# Reading an Interface One Mutation at a Time: A Nanobody Against Ribosomal Protein uL6

The target is the bacterial large ribosomal subunit protein uL6.

Target sequence: MSRVGKKPIPMPEEVKVEIKPNNQVVVTGPKGSLFRAIHPAIQVRMEDNQIVVERSSNSKFHRSLHGLSRMLIANMITGVISEFKKTLTLSGIGYKAESTGKLLNLSVGYSHPIVFSPPQGIQIKVENPTKIVVSGIDKELVGMVAAKIRSFRPPEPYRGKGIKYEDEVVRRKAGKTAT

Starting nanobody, numbered, like the target, sequentially from its first residue: QVQLQESGGGLVMTGGSLRLSCAVSGRTLSDLTMAWFRQAPGKEREFVSGMSWDGDITYSADSVKDRFTISRDKTKNTVYLQMNSLKPEDTAVYYCAAGEKNETVLPVGPEYYDYWGQGTQVTVSS

A model of the two together, with the target as the first chain:
Amino acid sequence: MSRVGKKPIPMPEEVKVEIKPNNQVVVTGPKGSLFRAIHPAIQVRMEDNQIVVERSSNSKFHRSLHGLSRMLIANMITGVISEFKKTLTLSGIGYKAESTGKLLNLSVGYSHPIVFSPPQGIQIKVENPTKIVVSGIDKELVGMVAAKIRSFRPPEPYRGKGIKYEDEVVRRKAGKTAT
Amino acid sequence: QVQLQESGGGLVMTGGSLRLSCAVSGRTLSDLTMAWFRQAPGKEREFVSGMSWDGDITYSADSVKDRFTISRDKTKNTVYLQMNSLKPEDTAVYYCAAGEKNETVLPVGPEYYDYWGQGTQVTVSS
């Protein structure tokens, strides 16, 4: 437990994990495979259908890497079973999203629409003109793509216009001077 | 711009073997994620086997994992599906598919693949 720290990560029956040379972890499940190199200071091994993540020391840096590496592997397991989703909403008069094949078209107040093509492994669905769902098996990639889409027109603080995460609380500056 | 051409399908008896080929033009295999799909009559297209851009990671559906092997020949820019111990349930049109290189993901959903071949029929008779 000292260098292992936290409980081993359980492997669901439908998931297979392989530890390759150079600390590459391959996780395979019903939705596909994920593969990722884990920092060399973190040792990953399999024991009794569980994944043991061990750090090289108890330094603050290695404890942080250990926590991050454990989270990455757990996310890989979840992703290959059920995928991840991130939902974005558009606010503002005339702001809309549309799909053309795989392409996302955004009308968000610029003189021309923005056209965005998702990377491999990401699906973008426009559920209605103000709601976009980003999904895929790689949680980190889903997060990065959602952040990129939001970055095209982040919510502004006065009227809240823009693209925001569905669960994001946008602080408005009207009547406040302390923020 | 990426073009995929399958070949090697045909009629085979239960227990037999076939090797499917997918010739890729317009792009090198090292820029692509490659997969085989199949579609039986009245069913949705399903993932059979896939290969990462560097050929190092492969994954096959549970229904075929001990019988089908994906491989490639980089000098011919060609991907193969070796199909052994064939069963009547393997009867389908087999499609080669390609998506953009991804260094962390080998997906199974057909929606993640941008380029498709015309398909080759495989029929397994009892």

The structures here, and every rise, fall or standstill in affinity, are computed estimates, not measurements.

## 1. D56Y

The first design changes Asp56, in the nanobody's CDR2 loop, to tyrosine. In the parent, this small acidic residue makes only marginal contact with the target's Lys20, which lies on a strand.

Predicted affinity falls, so the parent is kept. The new Tyr56 does lie against the target's Lys20 and Gln24, while binder Asp114, in CDR3, loses its packing against target Lys102. Tyrosine offers more surface but no negative charge, and losing that charge near a lysine may be part of the cost.

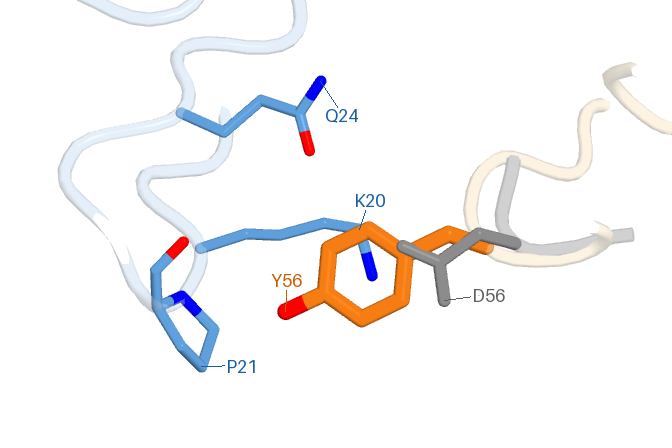
Close-up of D56Y near target residues Lys20, Pro21 and Gln24, with the old side chain in gray, the new one in orange and the target in blue. Throughout, dashed lines are the polar contacts of just the one model drawn; the text goes by what most predictions agree on, which may be fewer bonds.

## 2. G99H

Gly99 sits in CDR3, the nanobody's longest binding loop. It has no side chain and only grazes Gln120, in a loop of the target. The mutation puts a histidine there.

Predicted affinity falls sharply, and the parent remains in place. The model gives no reliable placement for His99, so its contacts can't be read. A likely reason is size: the ring may need room that this spot doesn't have.

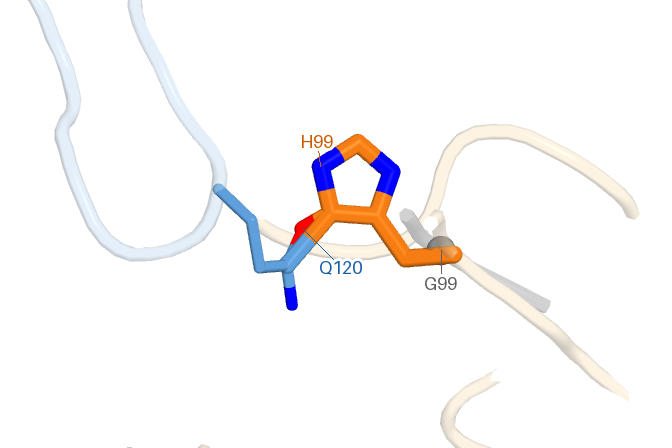
Close-up of G99H beside target residue Gln120.

## 3. Y112R

Tyr112, also in CDR3, is one of the busiest residues in the parent. Its side chain hydrogen-bonds to the target's Glu83, its backbone hydrogen-bonds to Gln120, and it rests against Gly121, Ile122 and Gln123. This design replaces it with arginine.

The result is a large drop in predicted affinity, and the parent stands. Arg112 has no dependable modelled position. Arginine could in principle pair with Glu83, but it has no aromatic ring, and that loss probably matters more.

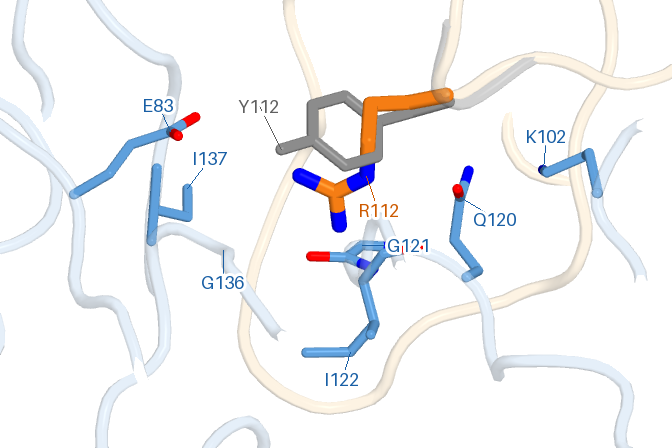
Close-up of Y112R, laid onto the parent's pose, near target residues Glu83, Gln120, Gly121 and Ile122.

## 4. Y59V

In CDR2, Tyr59 touches the target's Thr28 and hydrogen-bonds through its side chain to the backbone of Gly29. The mutation to valine leaves a smaller, purely nonpolar side chain.

Predicted affinity is essentially unchanged, and the parent is retained. Val59 still touches Thr28 but has no hydrogen bond to Gly29. That bond therefore seems to contribute little in this setting.

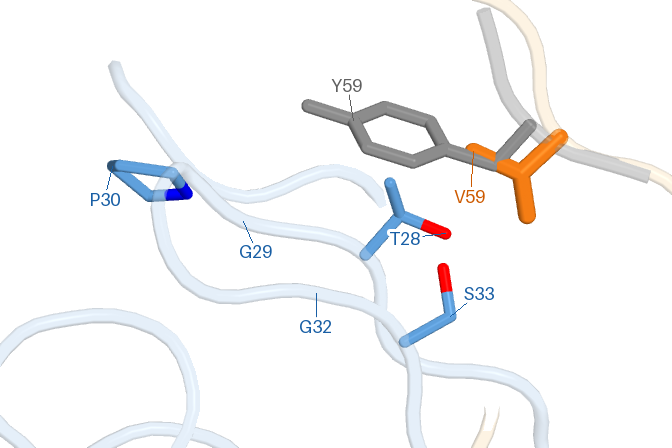
Close-up of Y59V near target residues Thr28, Gly29, Pro30, Gly32 and Ser33.

## 5. L106I

Leu106 lies in CDR3, where its backbone pairs with the backbone of the target's Ser33, on a strand. The mutation to isoleucine keeps the side chain nonpolar and the same size, but moves its branch next to the backbone.

Predicted affinity falls, and the parent is unchanged. The listed contacts don't explain this: the backbone pairing survives, Ile106 adds contact with the target's Phe35, and binder Tyr59 now reaches Ser33.

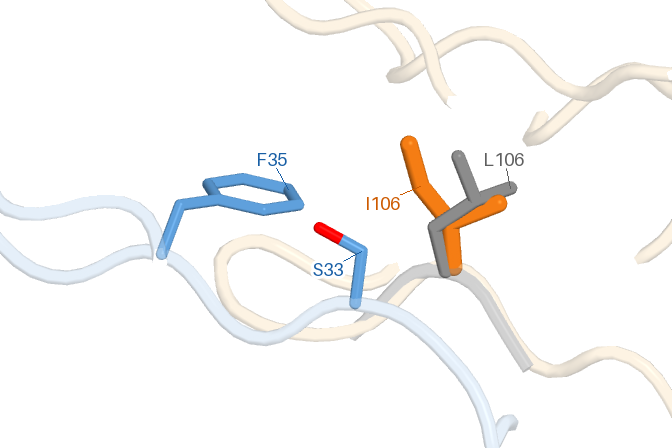
Close-up of L106I near target residues Ser33 and Phe35.

## 6. L106V

The same leucine, with the same backbone pairing to Ser33, is now changed to valine, which is shorter and also branched next to the backbone.

Again predicted affinity falls, and Leu106 stays in the parent. The pairing with Ser33 is kept, while the neighboring binder residue Val105 loses contact with the target's Asp138. Since isoleucine and valine share their branching, the shape of leucine may be what suits this position, though the contacts alone don't prove it.

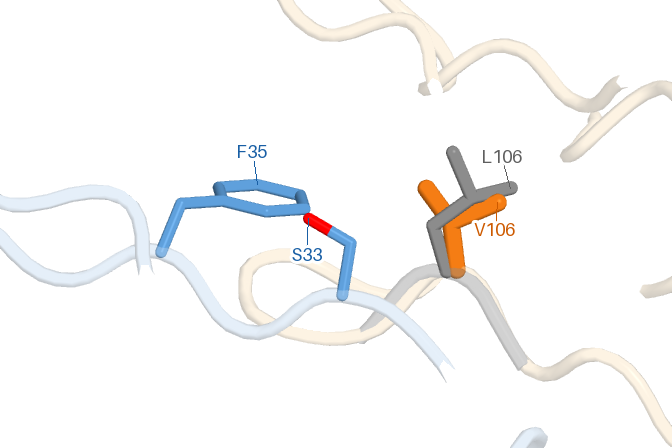
Close-up of L106V near target residues Ser33 and Phe35.

## 7. Y112E

Here Tyr112, with its contacts to the target's Glu83, Gln120, Gly121, Ile122 and Gln123, is replaced by glutamate, an acidic residue.

Predicted affinity drops steeply, and the parent carries on as before. As with arginine, the model can't place the new side chain with confidence. Arginine and glutamate carry opposite charges but both lack an aromatic ring, so the missing ring is the simplest shared explanation.

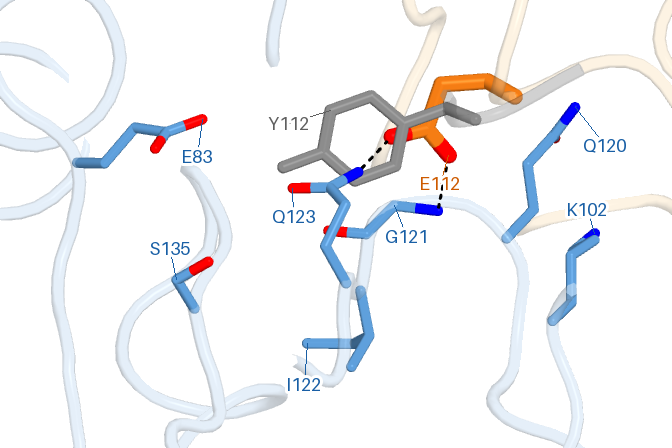
Close-up of Y112E near target residues Glu83, Lys102, Gln120, Gly121 and Ile122.

## 8. V108N

Val108, in CDR3, sits against the target's Lys31 and Gly32, close to a turn rich in exposed backbone. The mutation to asparagine swaps a nonpolar side chain for a polar one of similar size.

Predicted affinity rises, and V108N becomes part of the parent. Asn108 keeps the contacts with Lys31 and Gly32 and adds a side-chain hydrogen bond to the backbone of Pro30, which probably helps. Elsewhere, binder Tyr59 now touches Ser33 and binder Thr104 touches Arg36.

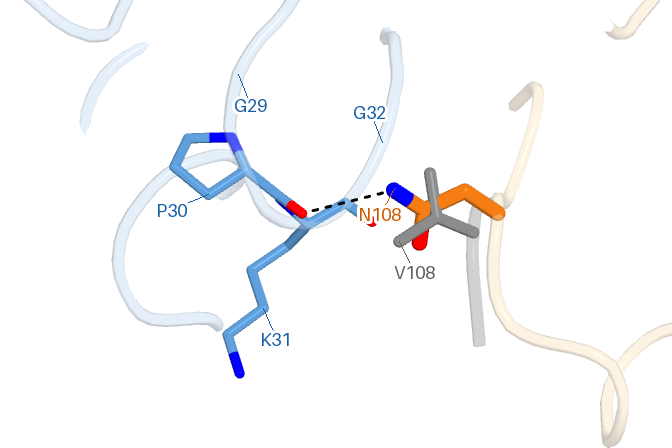
Close-up of V108N near target residues Gly29, Pro30, Lys31 and Gly32.

## 9. Y112F

This design returns to Tyr112, now in the parent carrying Asn108. There its backbone still bonds to the target's Gln120 and its ring meets Gly121, Ile122 and Gln123, but no hydrogen bond to Glu83 is listed. Phenylalanine keeps the ring and removes only the hydroxyl.

Predicted affinity holds steady, and the parent keeps its tyrosine. Phe112 retains the backbone bond and the contacts with Gly121 and Ile122, though not the one with Gln123. Binder Thr104 and Glu111 also lose their contacts with Arg36 and Gln123. The result fits the idea that the ring matters more than the hydroxyl.

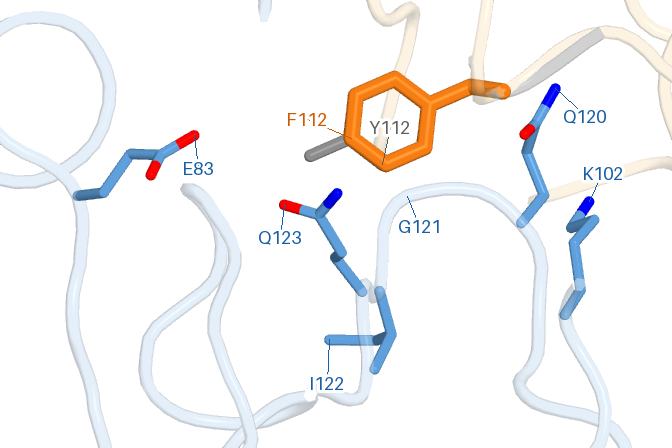
Close-up of Y112F near target residues Glu83, Gln120, Gly121, Ile122 and Gln123.

## 10. N102W

Asn102, in CDR3, lies against the target's Gln120 and hydrogen-bonds through its side chain to that residue's backbone. The mutation installs tryptophan, the bulkiest side chain available.

Predicted affinity falls by a wide margin, so Asn102 remains. No trustworthy pose emerges for Trp102. It is much larger than asparagine and lacks its amide group, and either difference could account for the loss.

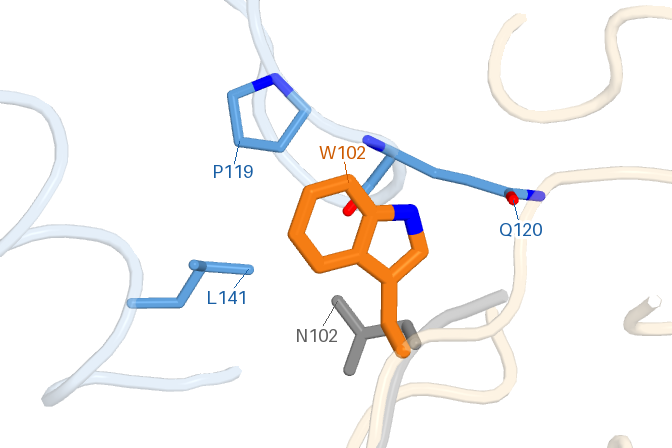
Close-up of N102W near target residues Pro119, Gln120 and Leu141.

## 11. Y59Q

In the current parent, Tyr59 touches the target's Thr28, Gly32 and Ser33 without a listed hydrogen bond. The mutation to glutamine gives up the ring for a flexible amide.

Predicted affinity rises, and Y59Q joins V108N in the parent. Gln59 stays against Thr28 and Gly32 and forms hydrogen bonds to the Ser33 side chain and to the backbones of Gly29 and Ser33. These polar contacts are a plausible source of the gain. Other changes accompany them: Asn108 pairs backbone to backbone with Lys31, Tyr112 regains its bond to Glu83, and binder Lys65 is no longer close to the like-charged Lys16.

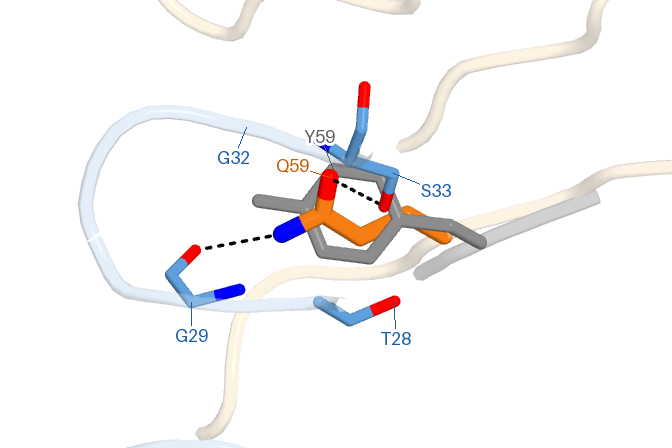
Close-up of Y59Q near target residues Thr28, Gly29, Gly32 and Ser33.

## 12. V105G

Val105, in CDR3, nestles against the target's Leu34, Ile137 and Asp138. The mutation to glycine removes its side chain entirely.

Predicted affinity rises, and V105G enters the parent alongside V108N and Y59Q. The contacts don't readily explain why. Gly105 has only faint contact with Ser33, Leu34 and Phe35, Gln59 loses its bond to the Gly29 backbone, and Lys65 is again near Lys16. On the other side of the ledger, Asn102 gains a hydrogen bond to the side chain of Gln120. Glycine's small size may let the loop settle better, but that is only a guess.

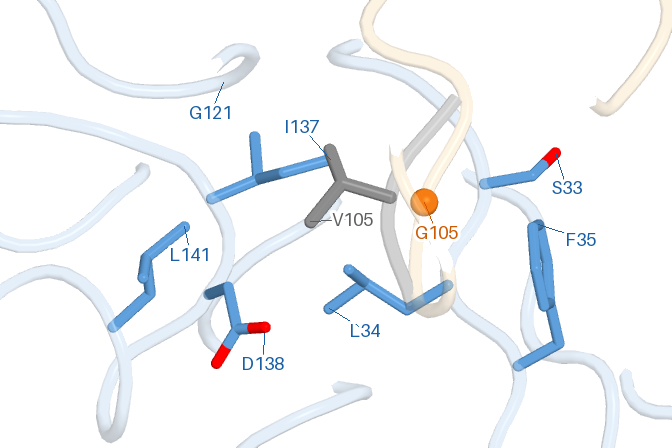
Close-up of V105G near target residues Leu34, Phe35, Ile137 and Asp138.

## 13. G99S

Gly99, still only skimming the target's Gln120, is tested with serine, a far smaller addition than histidine.

Predicted affinity falls, and the parent keeps glycine. Ser99 itself touches Gln120 no more than before, but its neighbors shift: Asn102 loses both hydrogen bonds to Gln120, and Pro107 loses contact with it. Glu100 now meets Gln120, and Glu111 gains a backbone bond to Gln123. Even a small side chain here may disturb the loop.

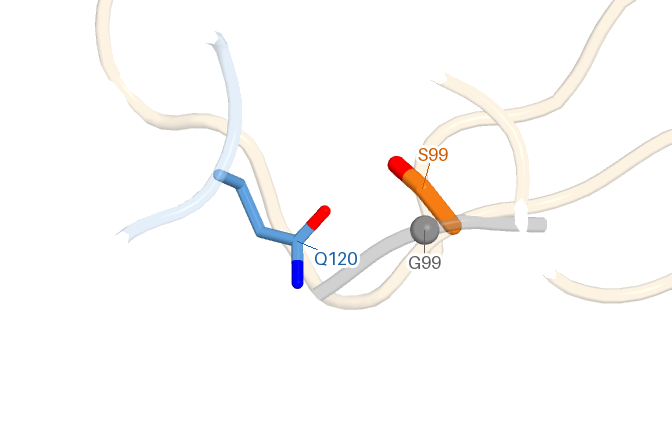
Close-up of G99S beside target residue Gln120.

## 14. S52G

Ser52, in CDR2, rests against the target's Phe35. Glycine takes that side chain away.

Predicted affinity stays level, and the parent retains Ser52. Gly52 has no lasting contact with the target, while Glu111 gains a backbone hydrogen bond to Gln123. The small serine contact seems to carry little weight.

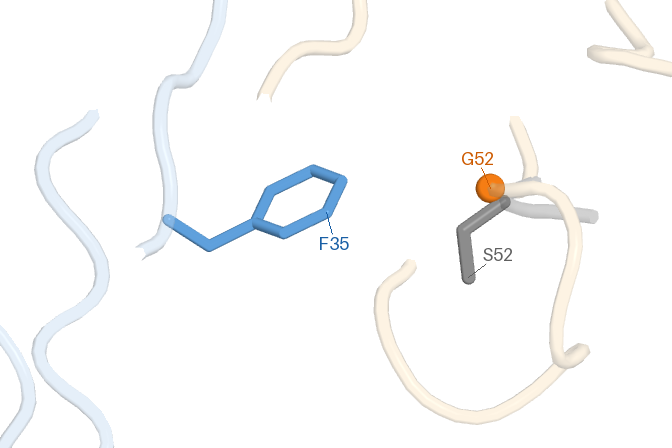
Close-up of S52G beside target residue Phe35.

## 15. I57T

Ile57, in CDR2, covers the target's Lys20, Val26 and Phe35. Threonine is smaller and more polar.

Predicted affinity barely moves, and Ile57 stays in the parent. Thr57 touches only Phe35, while the backbone of neighboring Asp56 gains a hydrogen bond to Lys20. That new bond may offset the lost nonpolar contact.

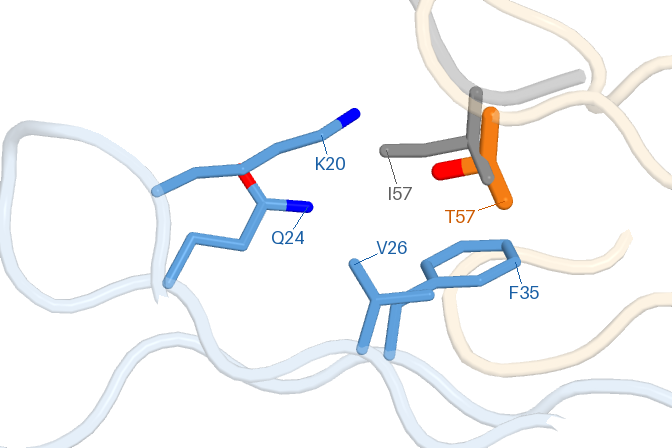
Close-up of I57T near target residues Lys20, Gln24, Val26 and Phe35.

## The final design

The overall best design carries V108N/Y59Q/V105G, and its predicted affinity is far above that of the starting nanobody.

Final nanobody: QVQLQESGGGLVMTGGSLRLSCAVSGRTLSDLTMAWFRQAPGKEREFVSGMSWDGDITQSADSVKDRFTISRDKTKNTVYLQMNSLKPEDTAVYYCAAGEKNETGLPNGPEYYDYWGQGTQVTVSS

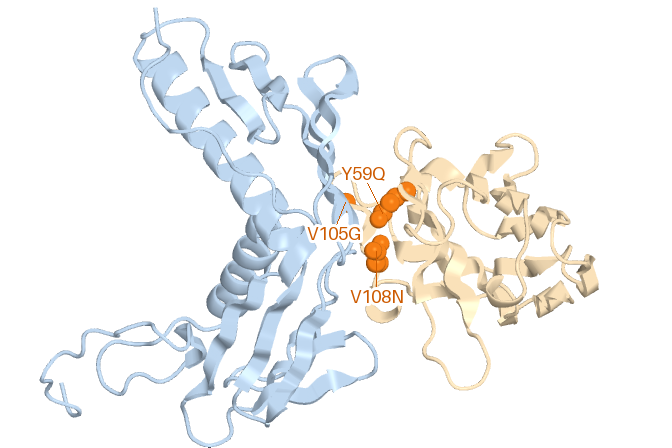
The whole final complex, with the target in pale blue, the nanobody in pale orange and the side chains that differ from the start as orange spheres.

## What this target wants from a binder

The predictions favor a CDR3 that grips the target's Gln120 to Gln123 loop. Position 112 needs an aromatic side chain: phenylalanine matches tyrosine, whereas arginine and glutamate both fail badly. Position 102 favors asparagine, which bonds to Gln120, over bulky tryptophan. Position 99 is best left as glycine, since both serine and histidine lower predicted affinity.

Along the stretch from Thr28 to Phe35, polar side chains that can reach exposed backbone do well. Asparagine at 108 and glutamine at 59 each improve the prediction, while valine at 59 merely equals tyrosine in the starting design. Leucine at 106 outperforms isoleucine and valine, and glycine at 105 outperforms valine, though the contacts settle neither case.

At the CDR2 edge, aspartate at 56 is preferred to tyrosine near Lys20, while positions 52 and 57 tolerate the smaller residues tried. In CDR3, Asp114 forms a salt bridge with the target's Lys102 in the final model; it is untested, but sensible to keep. What to avoid is bulk at 99 or 102, loss of the ring at 112, and the assumption that more contact always means stronger predicted binding: D56Y and L106I add contacts and fall, while V105G sheds them and rises.